# Reshaping a nanobody against a HAD-superfamily hydrolase

The surface this nanobody covers is a patchwork of helices, strands and loops, with aromatic side chains lying among charged ones. It belongs to a Bacillaceae hydrolase of the Cof subfamily, within subfamily IIB of the haloacid dehalogenase (HAD) superfamily. All structures and binding effects here are computed, not measured, and may be mistaken.

Target sequence: MKCFSIDLDGTLLNSQHEISEENLKTLSDLQAQGHCLILNTGRAYADVKKIKAIQEMKLPIFCVNGSVLFSENGELLYEATIPIPVYKDLFSFLKEMGVGILVYTNDGGFPSTLPPLHHKSKEELDAIFTQFNYDAILEKEELKIYKLIALVHIDQLARIDEVKKSLFGKFDLTMASSFPNNIEITSGEAHKGKALIRYQQMMNQKFEEIIAFGDGGNDLGQFEVADIAVAMGNAPRHIQQAANIVTKSNDEDGFSYAVRHLLNS

Starting binder: QVQLQESGGGLVQAGGSLRLSCAASGSILTDSVMGWYRQAPGKEREFVAAIAYGGIASYADSVKGRFTISRDNAKNTVYLQMNSLKPEDTAVYYCAVQRLLRVDEDYWGQGTQVTVSS

Numbering is sequential along each chain, not by an antibody scheme. Substitutions are always in the binder, and each step is made on, and compared with, the best design so far.

## 1. p.Ala57Ser

The prediction for p.Ala57Ser is a probable wash. In CDR2, alanine grazes target Gln131 and Phe132, while serine grazes only Phe132. The added hydroxyl finds no partner, and although binder Tyr37 now meets target Ile128, alanine stays.

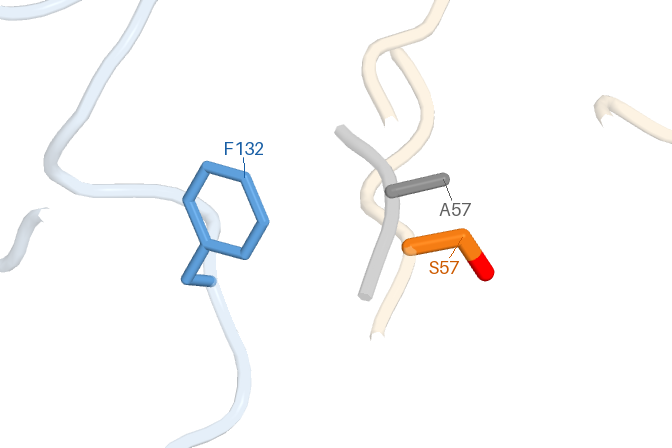
The p.Ala57Ser site beside target Phe132, with the old side chain gray, the new one orange and target residues blue. Throughout, dashed lines are the polar contacts of just the one model drawn; the description keeps to bonds found in a majority of the models.

## 2. p.Arg102Asp

Given p.Arg102Asp, predicted binding rises. This CDR3 arginine rests against target Phe179, whereas aspartate makes no lasting contact. The contacts therefore do not explain the gain, though a shorter or acidic side chain may suit the site. Asp102 is carried forward.

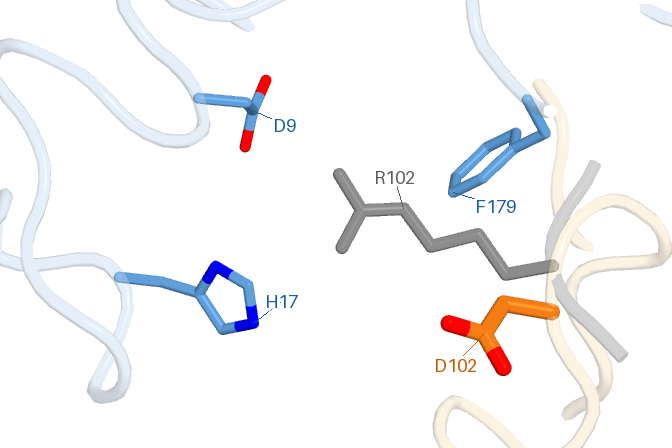
The p.Arg102Asp site with target Asp9, His17 and Phe179.

## 3. p.Ala50Val

The p.Ala50Val variant is predicted to engage the target less strongly than the best design so far. Alanine at this CDR2 position has no stable contact, and valine only brushes target Thr113 and Phe132. Its branched side chain may crowd the interface, so alanine stays.

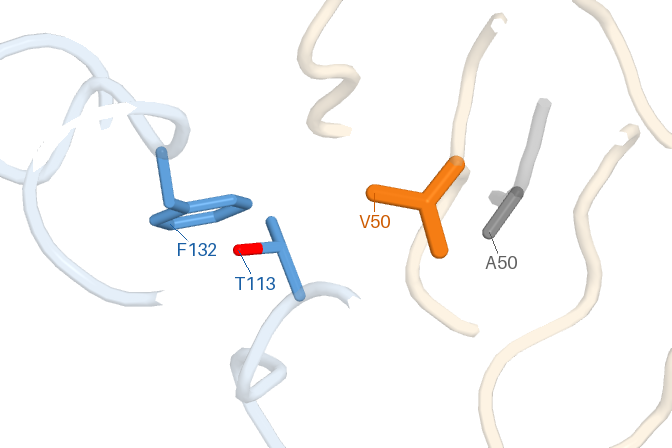
The p.Ala50Val site with target Thr113 and Phe132.

## 4. p.Thr30Arg

Predicted affinity with p.Thr30Arg is severely compromised. In CDR1, threonine nestles against target Asp47, hydrogen-bonding to it through both side chain and backbone, and pairs its backbone with that of target Gly109. With arginine, the binder cannot be placed reliably. The site probably needs threonine's close fit more than a charge opposite to Asp47, and Thr30 stays.

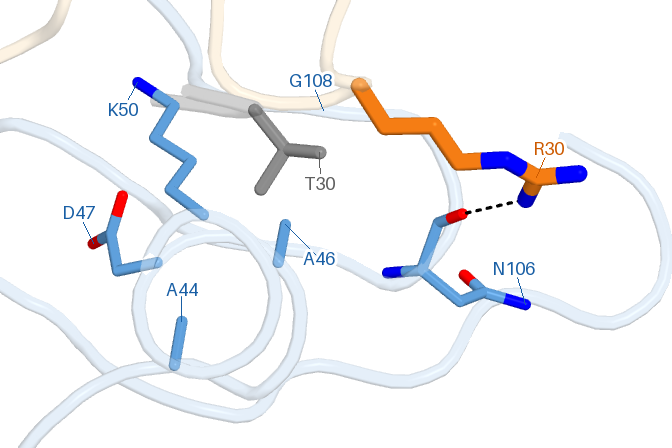
The p.Thr30Arg site among target Ala44, Ala46, Asp47, Lys50 and Gly108.

## 5. p.Ser32Asp

With p.Ser32Asp present, the binder's hold is expected to loosen. Neither residue keeps a contact with the target, so any effect is presumably indirect, perhaps through the shape of CDR1. Serine is retained.

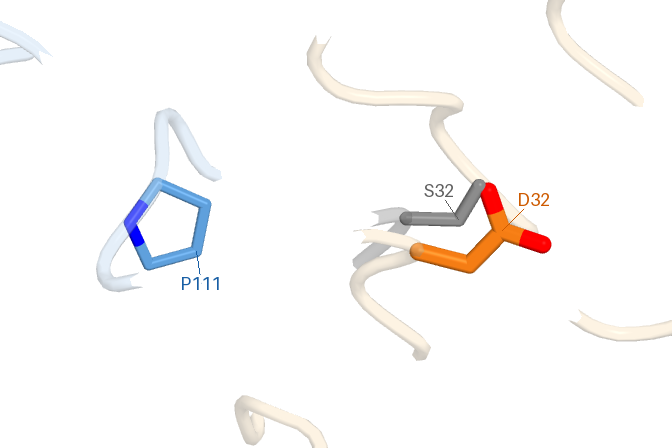
The p.Ser32Asp site near target Pro111.

## 6. p.Ile56Leu and p.Leu101Thr

When p.Ile56Leu and p.Leu101Thr are introduced, predicted binding improves. In CDR2, leucine keeps isoleucine's contact with target Phe110 but trades Ala136 and Lys140 for Phe132 and Asn133, a plausible fit of an aliphatic group against aromatic rings.

In CDR3, residue 101 still skims target Leu102 and Tyr104, with Leu117 and His119 replacing Ile149 and Leu151. Binder Asp104 gains target His119, while binder Val33 loses target Pro111. Neither substitution can be credited alone, and both are carried forward.

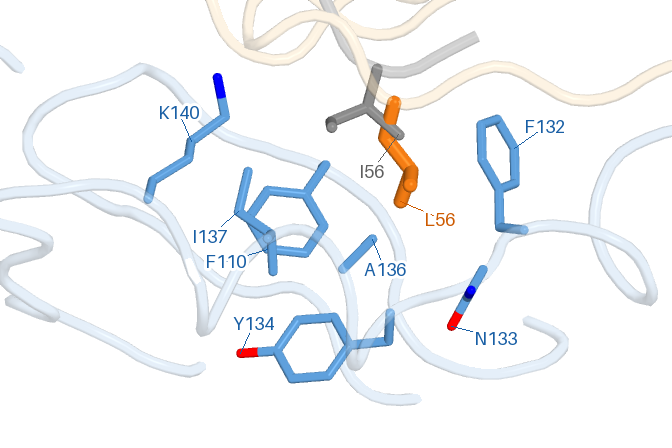
The p.Ile56Leu site with target Phe110, Phe132, Asn133, Ala136 and Lys140.

## 7. p.Leu29Arg, p.Ile51Ala, p.Gln98Arg and p.Asp104Glu

Together, p.Leu29Arg, p.Ile51Ala, p.Gln98Arg and p.Asp104Glu are predicted to be a probable improvement. Where CDR1 Leu29 simply touches target Asp47, arginine adds a salt bridge, despite lying against target Arg43. In CDR3, the longer Glu104 leaves target His119 for Pro116 and a hydrogen bond to His118. Arg98 replaces faint contacts with a like charge near target Lys120, and residue 51 remains out of contact.

Binder Leu100 also gains a backbone hydrogen bond with target Ser112, and binder Asp102 bonds to target Asn182. The new polar links may outweigh the repulsions. The set is carried forward, with credit unassigned.

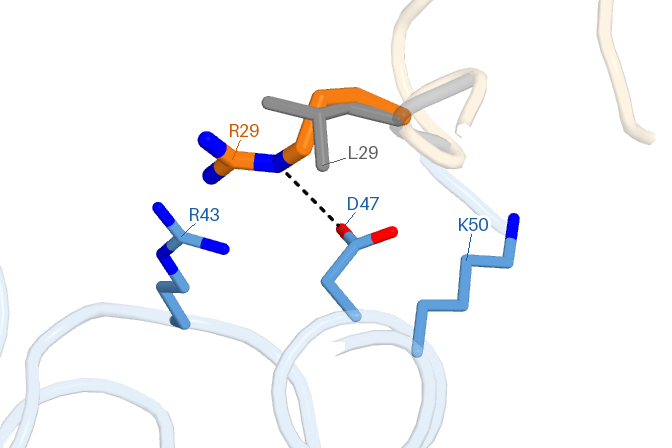
The p.Leu29Arg site with target Arg43, Asp47 and Lys50.

## 8. p.Arg29Leu and p.Asp102Arg

Given the reversions p.Arg29Leu and p.Asp102Arg, computed binding drops sharply. Leu29 cannot form the salt bridge to target Asp47. Arg102 gains one to target Asp9 but gives up target Leu151 and Asn182, and the backbone bond to target Ser112 disappears. A new salt bridge need not repay the contacts it displaces. Both reversions are discarded.

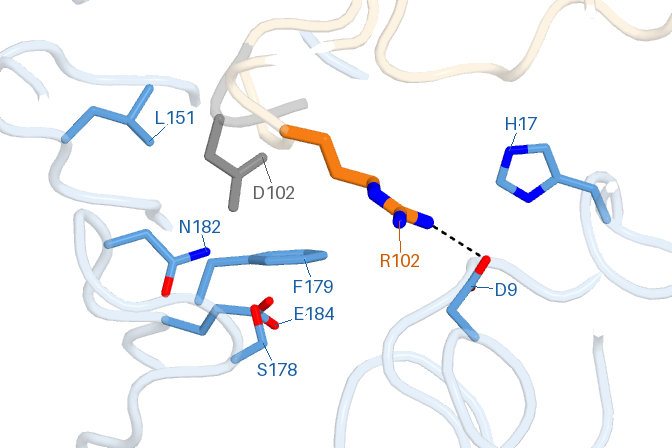
The p.Asp102Arg site with target Asp9, Leu151, Phe179, Asn182 and Glu184.

## 9. p.Asp31Gly, p.Tyr53Ser, p.Ser58Pro and p.Arg98Lys

The variant with p.Asp31Gly, p.Tyr53Ser, p.Ser58Pro and p.Arg98Lys is predicted to bind far less strongly. No dependable complex emerges. Glycine removes the side chain that bonds to target Tyr104, serine removes the ring lying on target Gly108, and proline lacks a hydroxyl for the backbone of target Gln131. Lysine keeps the charge at 98. Blame cannot be divided, and none is kept.

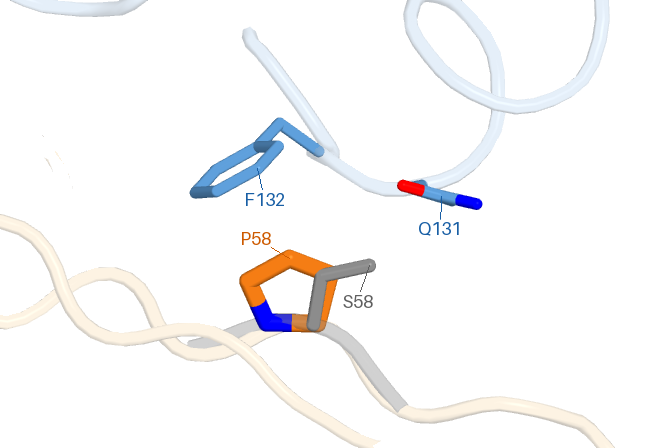
The p.Ser58Pro site with target Gln131 and Phe132, the variant overlaid on the earlier design's pose.

## 10. p.Thr30Tyr, p.Gly54Val, p.Leu100Val and p.Glu104Trp

Predicted affinity with p.Thr30Tyr, p.Gly54Val, p.Leu100Val and p.Glu104Trp is badly compromised. The binder's position becomes uncertain. Bulky rings replace the polar partners of target Asp47 and His118, valine may strain the Gly54 backbone that bonds to target Lys140, and residue 100 shortens beside target Pro111. Any could contribute, and all are dropped.

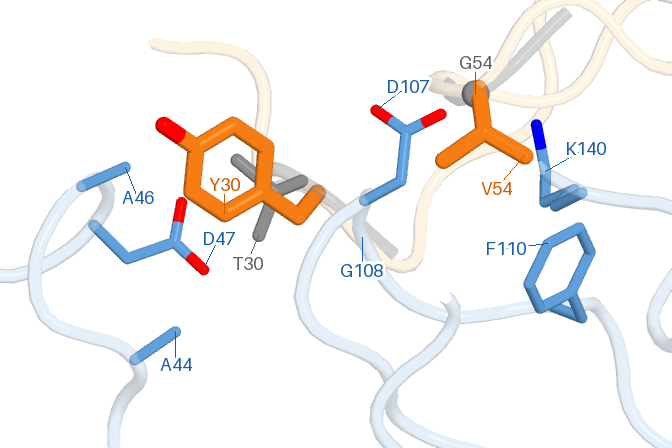
The p.Thr30Tyr and p.Gly54Val sites with target Asp47, Gly108, Phe110 and Lys140, the variant overlaid on the earlier design's pose.

## 11. p.Thr101Phe

With p.Thr101Phe present, the binder's hold is expected to loosen greatly. The ring keeps threonine's contact with target Leu102 and adds Leu151, but its binder neighbors lose their hydrogen bonds to target Ser112 and Asn182. The extra bulk probably shifts CDR3, so threonine stays.

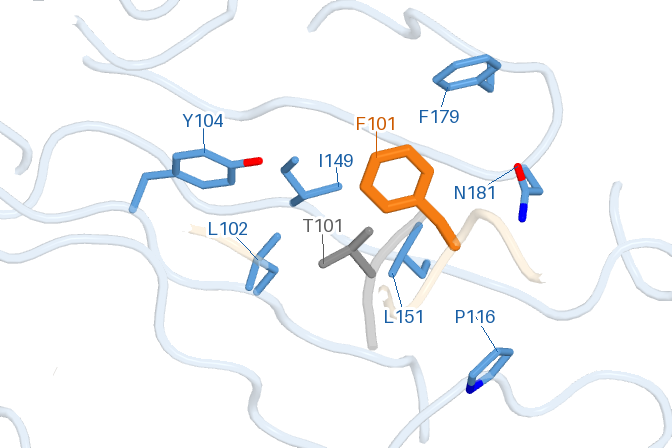
The p.Thr101Phe site with target Leu102, Tyr104, Ile149 and Leu151.

## 12. p.Asp31Ser and p.Ser58Asn

When p.Asp31Ser and p.Ser58Asn are introduced, predicted binding declines steeply. The model offers no trustworthy arrangement. Both replacements are polar, but their different lengths may miss the hydrogen bonds to target Tyr104 and Gln131. Either could be responsible, and neither is kept.

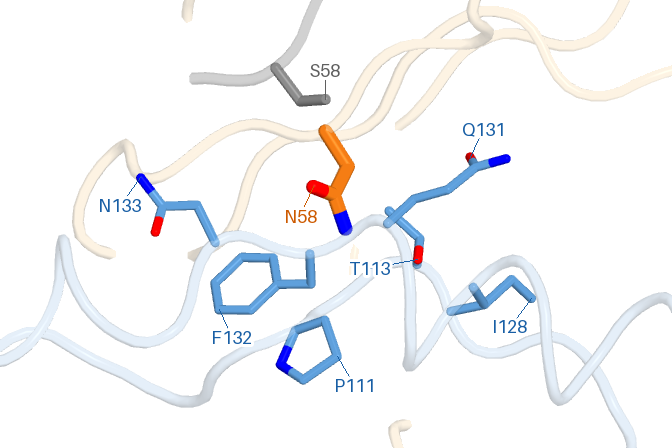
The p.Ser58Asn site with target Ile128, Gln131, Phe132 and Asn133.

## 13. p.Ala50Gly and p.Leu100Phe

The prediction for p.Ala50Gly with p.Leu100Phe is a probable wash. Glycine gives up a glancing contact with target Phe132. Phenylalanine keeps target Pro111 and the Ser112 backbone bond while reaching Phe129. Position 100 seems to have room for a ring, although opposing effects could cancel. The best design so far stands.

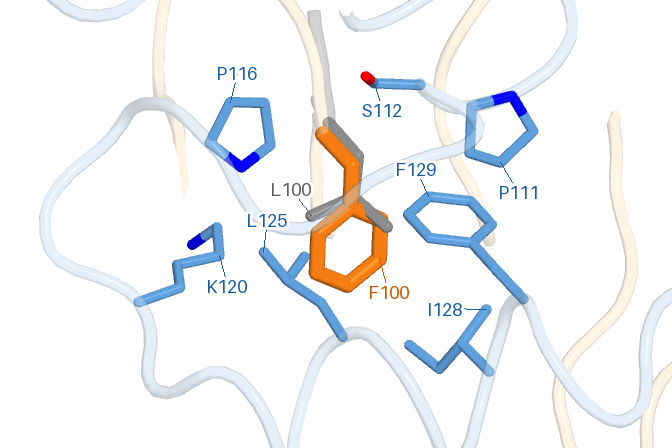
The p.Leu100Phe site with target Pro111, Ser112 and Phe129.

## 14. p.Ser27Lys, p.Thr30Ser, p.Asp31Gly and p.Glu105Phe

Given p.Ser27Lys, p.Thr30Ser, p.Asp31Gly and p.Glu105Phe, predicted binding drops heavily. No convincing binding mode remains. Ser27 and Glu105 only skim target Lys50 and His17, so the likelier causes are losing threonine's methyl beside target Asp47 and aspartate's bond to target Tyr104. Neither is isolated, and the set is discarded.

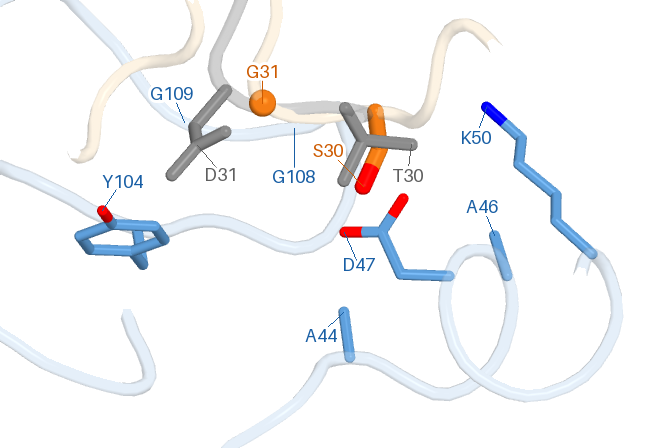
The p.Thr30Ser and p.Asp31Gly sites with target Asp47, Tyr104 and Gly109, the variant overlaid on the earlier design's pose.

## 15. p.Val33Leu and p.Thr101Val

The variant with p.Val33Leu and p.Thr101Val is predicted to engage the target less strongly. CDR1 Leu33 adds target Phe129 to Pro111 and Phe132, and Val101 still meets target Leu102. Binder Lys64 and Arg98 gain polar links to target Gln131 and Glu124, yet the Ser112 backbone bond is lost. That loss may matter more, and neither substitution is kept.

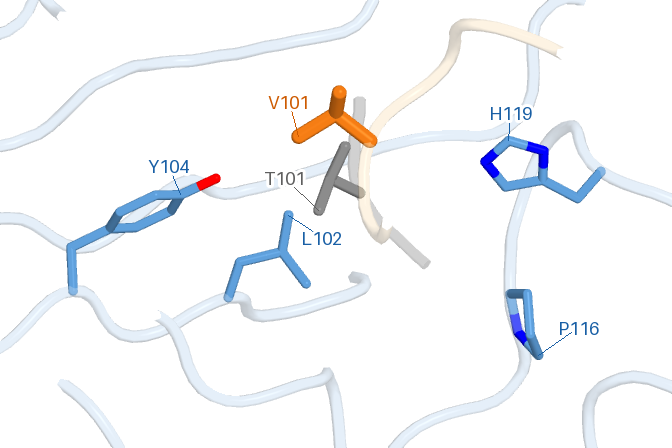
The p.Thr101Val site with target Leu102, Tyr104, Pro116 and His119.

## 16. p.Tyr53Trp, p.Leu56Ile, p.Arg98Trp and p.Asp102Asn

Predicted affinity with p.Tyr53Trp, p.Leu56Ile, p.Arg98Trp and p.Asp102Asn is strongly compromised. Trp53 still covers target Gly108, Ile56 adds target Ala136 and Ile137, and Trp98 lies against target Lys120 and Ile128. However, Asn102 loses target Leu151 and Asn182, and the Ser112 backbone bond goes too. More hydrophobic contact apparently cannot make up for a disturbed CDR3, and all are dropped.

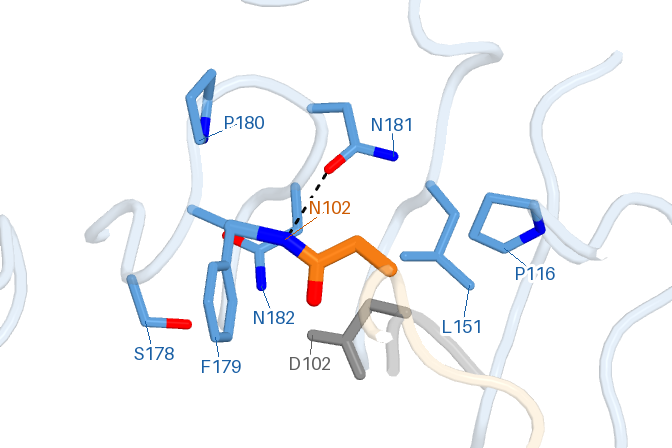
The p.Asp102Asn site with target Leu151, Phe179 and Asn182.

## 17. p.Leu56Pro and p.Asp102Ile

With p.Leu56Pro and p.Asp102Ile present, the binder's hold is expected to loosen markedly. The complex cannot be modelled with confidence. Proline may distort CDR2 beside target Phe110 and Phe132, and isoleucine's side chain cannot hydrogen-bond to target Asn182. Their effects are inseparable, and neither is kept.

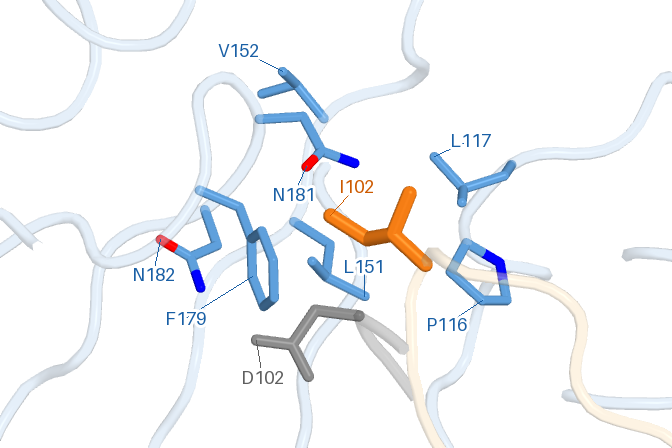
The p.Asp102Ile site with target Leu151, Phe179 and Asn182, the variant overlaid on the earlier design's pose.

## What this target wants from a binder

The best design overall comes from step 7 and includes the substitutions from steps 2 and 6. It is predicted to bind far better than the starting binder, with a confidently modelled interface.

Final binder: QVQLQESGGGLVQAGGSLRLSCAASGSIRTDSVMGWYRQAPGKEREFVAAAAYGGLASYADSVKGRFTISRDNAKNTVYLQMNSLKPEDTAVYYCAVRRLTDVEEDYWGQGTQVTVSS

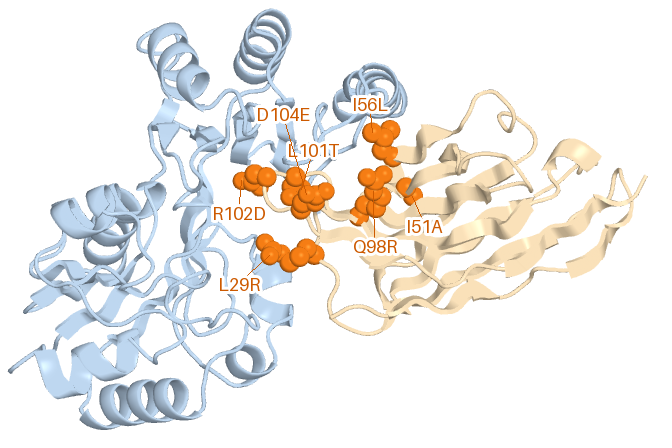
The whole final complex, with the target pale blue, the binder pale orange and side chains that differ from the start as orange spheres.

In CDR1, the predictions favor precise polar contacts: Thr30 against target Asp47 and Gly109, Arg29 bridging to Asp47, and Asp31 bonding to target Tyr104. In CDR2, they favor a small residue at 50, leucine at 56 against target Phe110 and Phe132, and serine at 58 for the backbone of target Gln131.

In CDR3, they favor a hydrophobic residue at 100 against target Pro111, compact threonine at 101, aspartate at 102 near target Asn182, and glutamate at 104 reaching target His118. Many of these preferences rest on grouped substitutions and remain tentative.

The single substitutions argue against arginine at 30 or 102, aspartate at 32, valine at 50 and phenylalanine at 101. More broadly, the predictions favor preserving the backbone bond between binder residue 100 and target Ser112: every variant that is modelled without it after step 7 fares worse, even when it adds other contacts.